# Substitutions in a nanobody against an HPr domain-containing protein

The target was an HPr domain-containing protein from Eubacteriales.

Target sequence: MLKKDVFFRTMSDIQNFNKIAFRCDYDVDLQQGKYLVDAKSIMGIFSMDVGKPLVLVLHTEEEEELLKFQDYFKEEIEG

Starting nanobody, numbered sequentially: QVQLVESGGGLVQAGGSLRLSCAASGRTSDIAVVGWFRRAPGKEREFVATINFITGRRFYTDSVKGRFTISRDHAKNTVSLQMNSLRPEDTAVYYCAAFTAYYRGGTLETEEYWGQGTRVTVSA

Computed backbone of the complex, before any changes:
Amino acid sequence: MLKKDVFFRTMSDIQNFNKIAFRCDYDVDLQQGKYLVDAKSIMGIFSMDVGKPLVLVLHTEEEEELLKFQDYFKEEIEG
Amino acid sequence: QVQLVESGGGLVQAGGSLRLSCAASGRTSDIAVVGWFRRAPGKEREFVATINFITGRRFYTDSVKGRFTISRDHAKNTVSLQMNSLRPEDTAVYYCAAFTAYYRGGTLETEEYWGQGTRVTVSA
């Protein structure tokens, strides 16, 4: 499983993120604390506190799959 | 178990207004979010608006922003969609949906529920 912090800035971010997740051949989840929902469900995404950071969980070992979601990565500062 | 019933659809002239209601019954305490979706003839169902019962956040698709308002009724058993400045493009069957979430043995259980739909026709 691959994990990455994500943050949604707009409604468009949420809709586009959901479309990408829907096309993945593997399970895709969003986690916030102990709360875990199927990212392929747009209603599930809306049930989270999307004004705060979330953890993207990809059920794959292919590290390149994270790049599909790079527009939503929570980037803090360049090193 | 949650049952959803939409009402308030009808025929209205462009520029007019309608108010849709979604009445929820059954195990409503587990509802986390309610949303409105619509299906126009020959098109796929599309997102319109949501309200999150936990955070109070509301979201709207771009084409309705500023014209539609989702709200939770004071009775707290209904969610309404106020539709102002209606356009022919808003013609569709409107569906209410609810997403429930609760923990069972440490595992989060989720379910989606859909109403039967209410028809809105906006004439030019």

Every structure and outcome here came from prediction, with nothing measured in a lab.

## Trial 1: E112R

E112R, in the binder's CDR3, was computed to be strongly unfavorable. The glutamate had hydrogen-bonded to target S41, and with a longer, positively charged arginine there, the binder could not be placed reliably. E112 stayed.

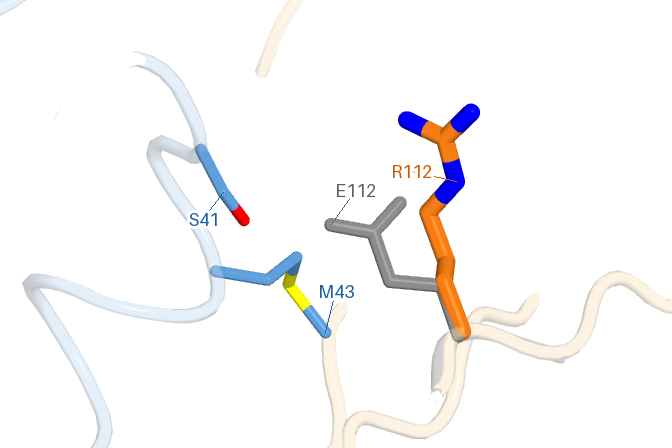
E112R overlaid on the earlier pose, with the old side chain gray, the new one orange, and target S41 and M43 blue. Only one of the repeated predictions is pictured each time, with dashes for its possible hydrogen bonds; the text goes by what most predictions agree on, which may be fewer bonds.

## Trial 2: E112Y

At the same position, E112Y was computed to be unfavorable and was dropped. The binding pose was again uncertain. Tyrosine can form hydrogen bonds, but its bulky, neutral ring was probably a poor substitute for a carboxylate beside target S41.

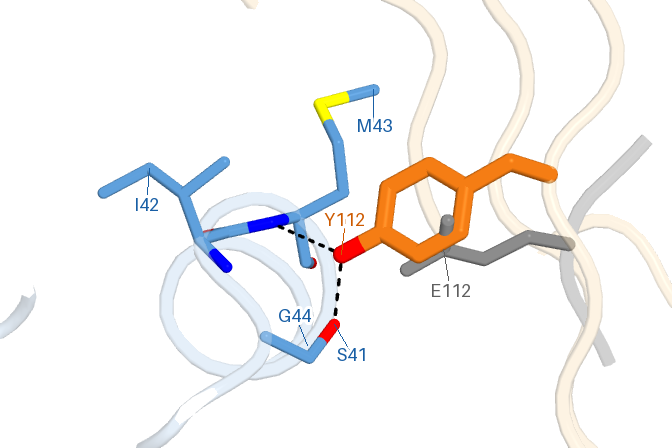
E112Y with target S41, I42, M43 and G44.

## Trial 3: V33M, N52Y and L108M

Together, V33M, N52Y and L108M were computed to be strongly unfavorable. Binder V33 had rested against target M43, F46 and S47, binder N52 had hydrogen-bonded to the target backbone at F46 and S47, and binder L108 had touched target Y35. No dependable pose emerged, so no one substitution could be blamed. All three were discarded.

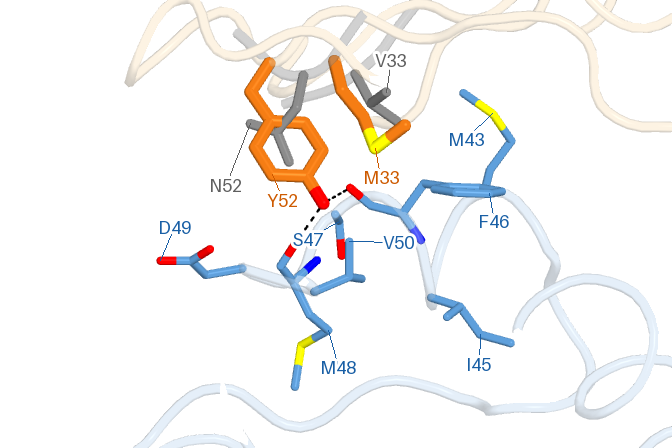
N52Y and V33M near target M43, F46 and S47.

## Trial 4: T55V

T55V, in CDR2, was computed to be neutral and was not kept. Valine lay against target D49 as the similarly shaped threonine had, suggesting that the hydroxyl contributed little. Binder F47 also gained a contact with target Q15.

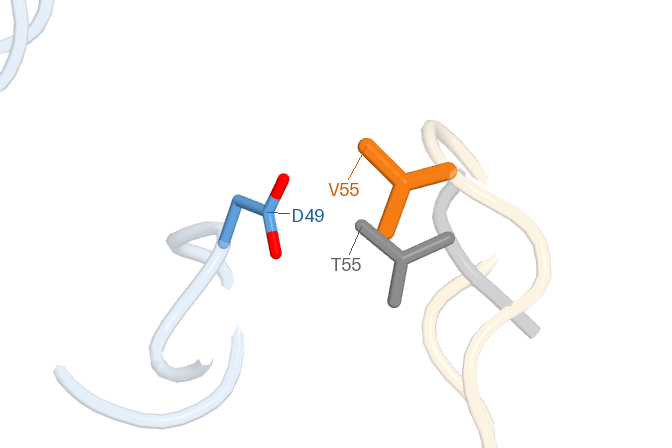
T55V beside target D49.

## Trial 5: F59M

The CDR2 substitution F59M was computed to be favorable, giving a new best design so far. Methionine met the same hydrophobic target residues as phenylalanine: M11, I14, F46 and V50. Its flexible chain may have fitted this patch more comfortably, though the contacts alone did not explain the gain.

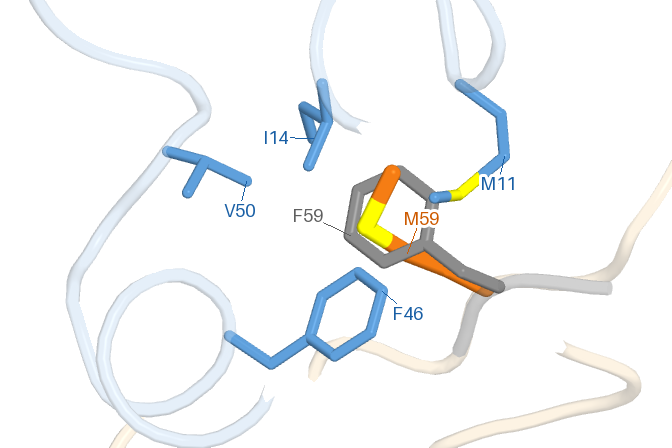
F59M with target M11, I14, F46 and V50.

## Trial 6: R57L

Also in CDR2, R57L was computed to be unfavorable. Arginine had grazed target D49, V50 and G51, while leucine only brushed V50. Losing a positive charge near the target's aspartate may have been the cost, and R57 remained.

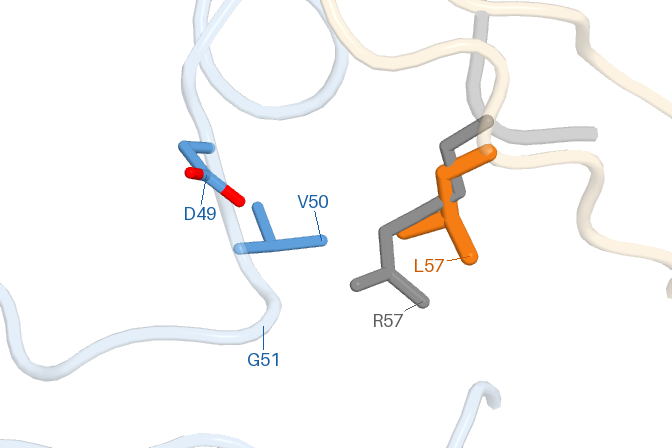
R57L with target D49, V50 and G51.

## Trial 7: F99H

F99H, in CDR3, was computed to be highly unfavorable and was rejected. Phenylalanine had covered target M43, G44 and S47, but the smaller, more polar histidine missed S47. Binder A101 also lost target Y35, and binder E112 lost target M43, suggesting that the larger ring helped seat the whole loop.

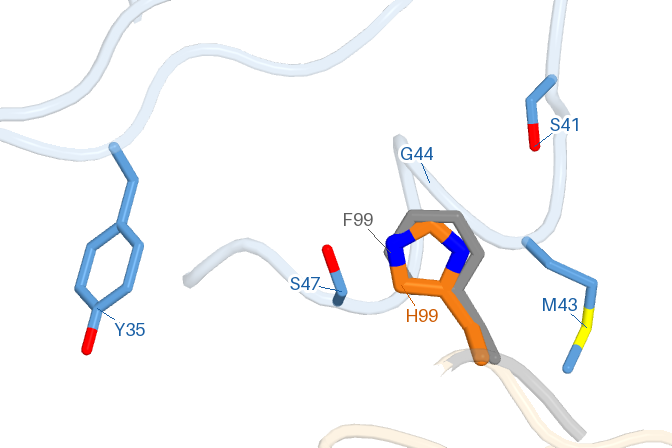
F99H near target Y35, M43, G44 and S47.

## Trial 8: Y103R

Farther along CDR3, Y103R was computed to be unfavorable. Tyrosine had hydrogen-bonded to the backbone of target K34, whereas arginine only skimmed K34 and Y35. A flexible, positive side chain plausibly sat poorly beside that lysine, and the tyrosine stayed.

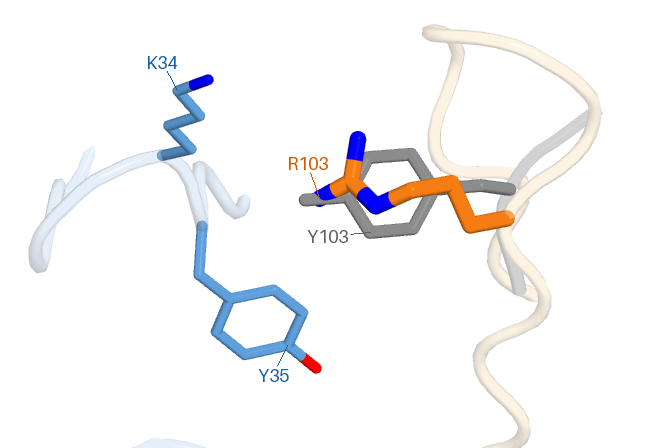
Y103R with target K34 and Y35.

## Trial 9: Y103E

Y103E introduced the opposite charge and was computed to be unfavorable too. A salt bridge to target K34 replaced the backbone hydrogen bond, while binder M59 lost target F46. Both charges had now been rejected, hinting that this position preferred an aromatic ring.

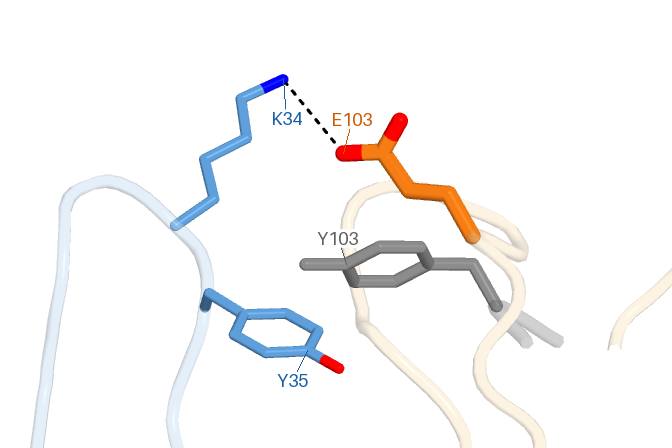
Y103E with target K34 and Y35.

## Trial 10: T50N

T50N, in CDR2, was computed to be favorable and joined F59M in the best design so far. Asparagine leaned on target F46 just as threonine had, and binder M59 lost its contact with that residue. These contacts left the improvement unexplained.

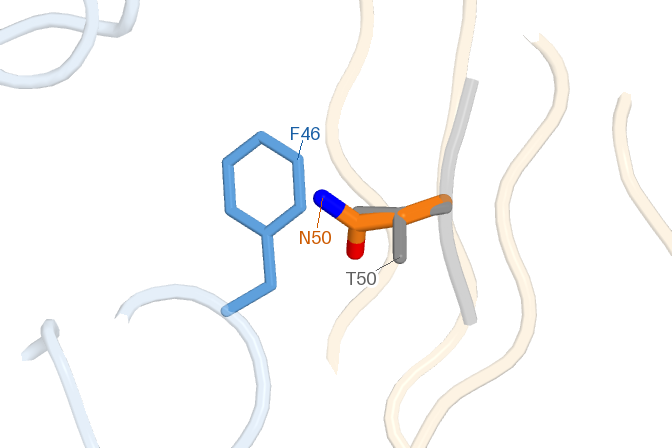
T50N beside target F46.

## Trial 11: F99Y

F99Y was computed to make no real difference, so phenylalanine remained. Tyrosine preserved the contacts with target M43, G44 and S47. The site apparently tolerated an added hydroxyl as long as the six-membered ring was present.

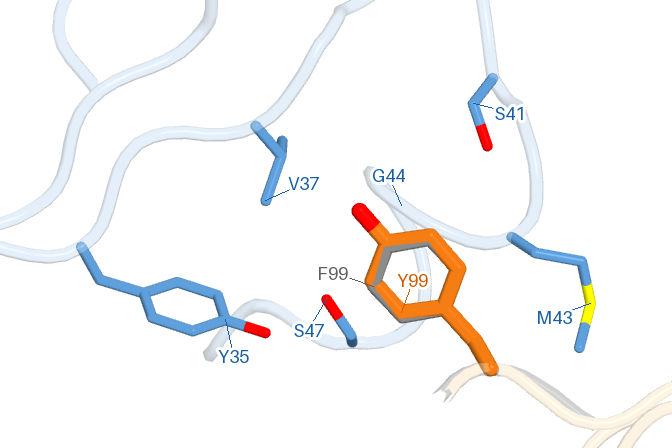
F99Y near target V37, M43, G44 and S47.

## Trial 12: A97L

At the base of CDR3, A97L was computed to be strongly unfavorable and was discarded. Both side chains touched target M43, but with leucine present, binder V33 gained a contact with that methionine and binder E112 lost one. The extra bulk may have shifted how M43 nestled into the binder.

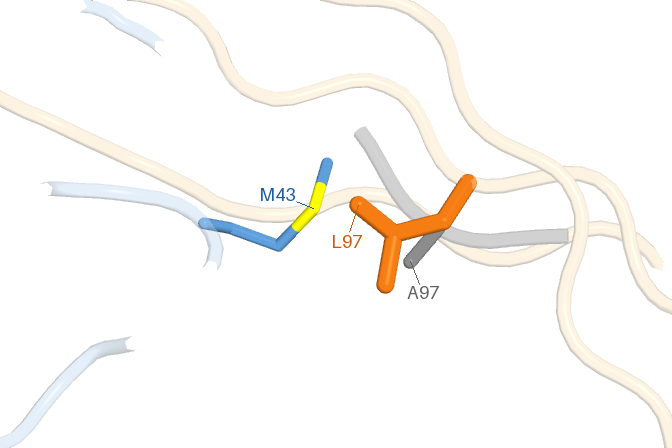
A97L beside target M43.

## Trial 13: A101W

A101W, in CDR3, was computed to be neutral and was not carried forward. Tryptophan kept alanine's contact with target Y35 and added packing and a hydrogen bond to target S47. There seemed to be room for a large side chain, but the extra contacts brought no predicted gain.

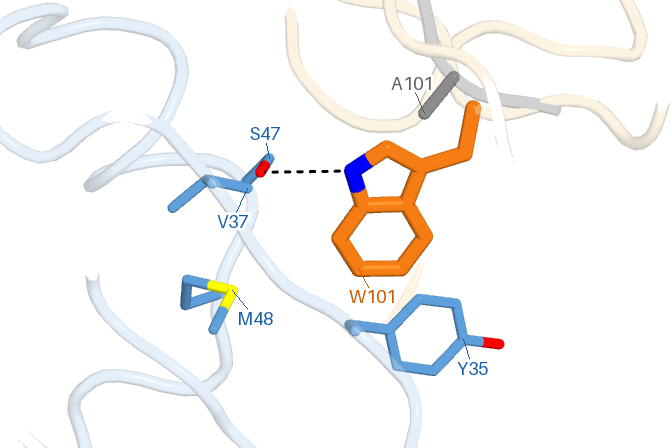
A101W with target Y35, V37, S47 and M48.

## Trial 14: F99I

F99I was computed to be highly unfavorable. Of phenylalanine's target partners, isoleucine retained only M43, which binder V33 now touched as well. Binder N52 lost its hydrogen bonds to the target backbone at S47 and M48, and binder A101 lost target Y35. A branched aliphatic chain apparently could not span the surface the ring had covered, so F99 stayed.

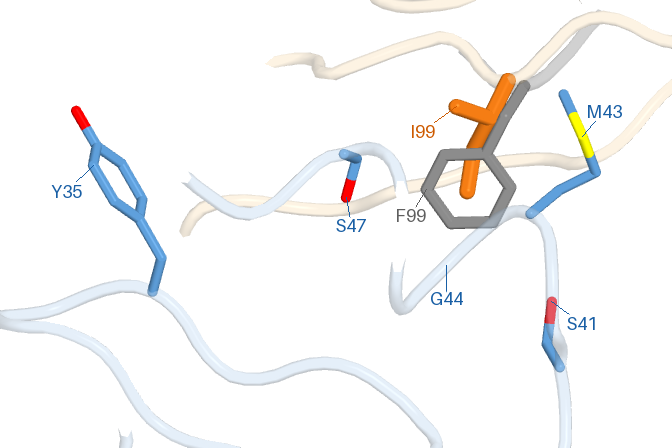
F99I near target Y35, M43, G44 and S47.

## Trial 15: E112I

E112I was computed to be strongly unfavorable and was dropped. Glutamate had hydrogen-bonded to target S41 and lain against target M43, and the variant had no trustworthy pose. Isoleucine's side chain cannot hydrogen-bond, and all three replacements here pointed to a need for the carboxylate.

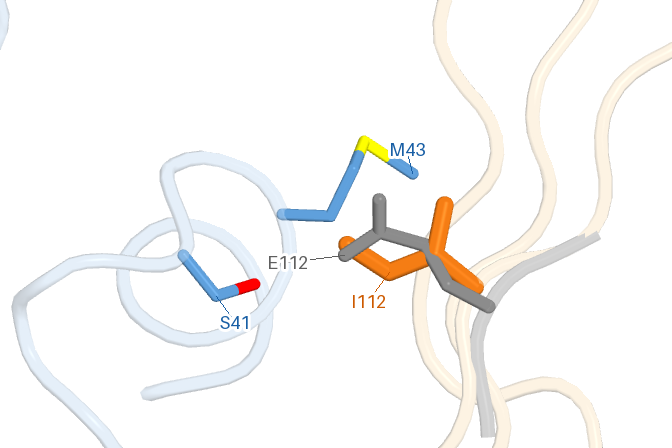
E112I overlaid on the earlier pose, with target S41 and M43.

## Trial 16: N52Y

On its own, the CDR2 substitution N52Y was computed to be highly unfavorable. Asparagine had hydrogen-bonded to the target backbone at F46, S47 and M48. Tyrosine pressed against F46 and S47 but kept only the bond to F46.

Elsewhere, binder V33 and N50 lost target F46, and binder T55 lost target D49. Binder V33 gained target M43, binder E44 formed a salt bridge with target K19, and binder F47 made a backbone hydrogen bond to target Q15. Such scattered changes suggested that the ring had pushed the nanobody out of position. N52 was retained.

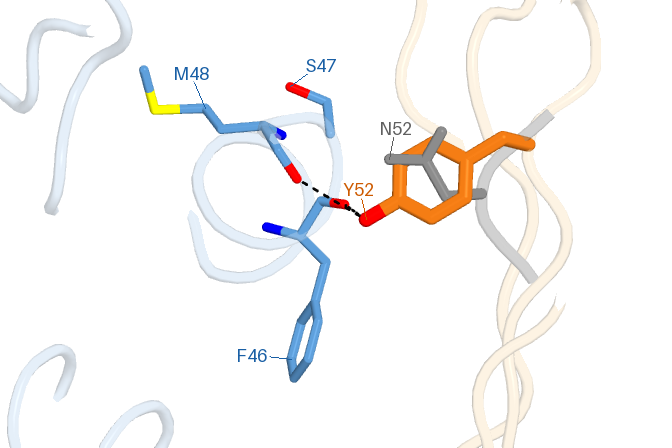
N52Y with target F46, S47 and M48.

## Trial 17: T55H, A101R and Y103F

The combination of T55H, A101R and Y103F was computed to be favorable and became the best design so far. Histidine maintained the contact with target D49. Arginine stayed against target Y35 and added a hydrogen bond to the backbone of target S47. Phenylalanine settled onto target K34 and Y35, which the tyrosine by then had only grazed.

Binder R57 also gained a salt bridge to target D49, while binder N52 lost its bond to the backbone of target M48. None of these substitutions was tested alone, so the credit belonged to the set.

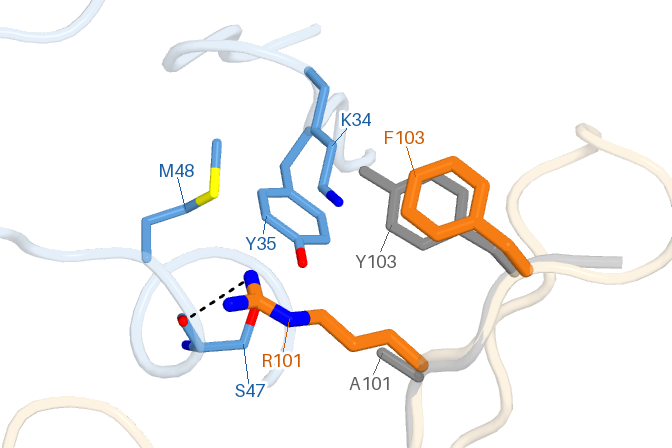
A101R and Y103F with target K34, Y35, S47 and M48.

## Trial 18: R57Q, M59K and A97Y

Made together, R57Q, M59K and A97Y were computed to be strongly unfavorable, and none was kept. They removed the charge paired with target D49, put a charge where methionine had met hydrophobic target M11, I14 and V50, and added bulk near target M43. Each could have hurt, but the pose was unreliable and their effects could not be separated.

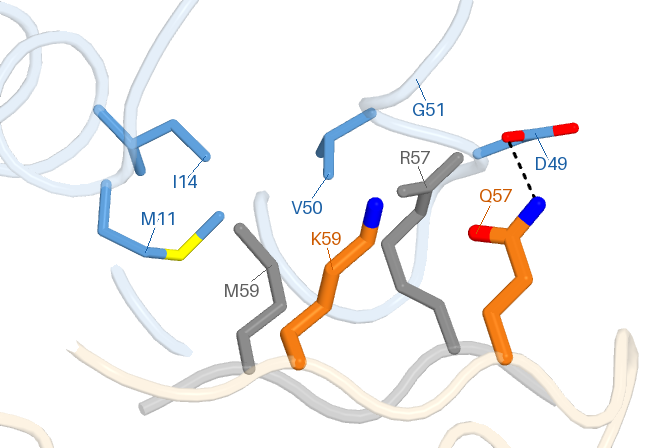
M59K and R57Q near target M11, I14, D49 and V50.

## The final design and what the predictions favored

The best design overall came from trial 17 and carried T50N, T55H, F59M, A101R and Y103F. It was computed to be far more favorable than the start, with a confidently predicted interface.

Final sequence: QVQLVESGGGLVQAGGSLRLSCAASGRTSDIAVVGWFRRAPGKEREFVANINFIHGRRMYTDSVKGRFTISRDHAKNTVSLQMNSLRPEDTAVYYCAAFTRYFRGGTLETEEYWGQGTRVTVSA

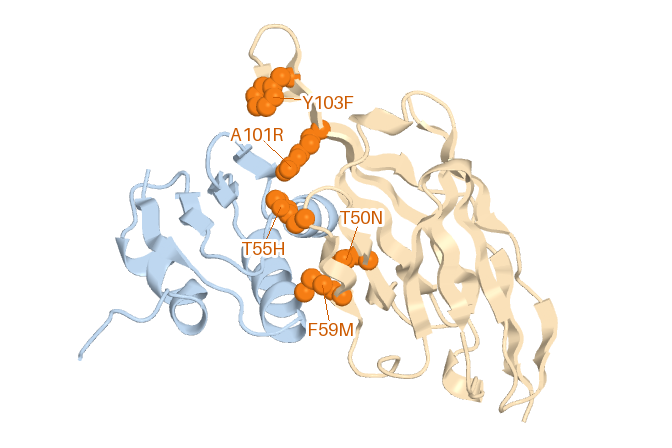
The final complex, with the target pale blue, the binder pale orange and the changed side chains as orange spheres.

The predictions favored a largely hydrophobic binder surface against the target helix around M43 and F46. Binder V33, F37 and F47 contributed, along with a small alanine at 97 and a six-membered aromatic ring at 99. Asparagine was preferred to threonine at binder position 50, and methionine to phenylalanine at 59, facing target M11, I14 and V50.

Around that core, they favored specific polar partners: binder N52 for the target backbone at F46 and S47, binder E112 for target S41, and binder R57 for target D49. An aromatic residue at binder position 103 suited target K34 and Y35, while binder positions 55 and 101 tolerated varied side chains.

The binder changes to avoid, according to the predictions, were added bulk at 52 or 97, a smaller side chain at 99, a charge at 103, and loss of the charge at 57 or 112.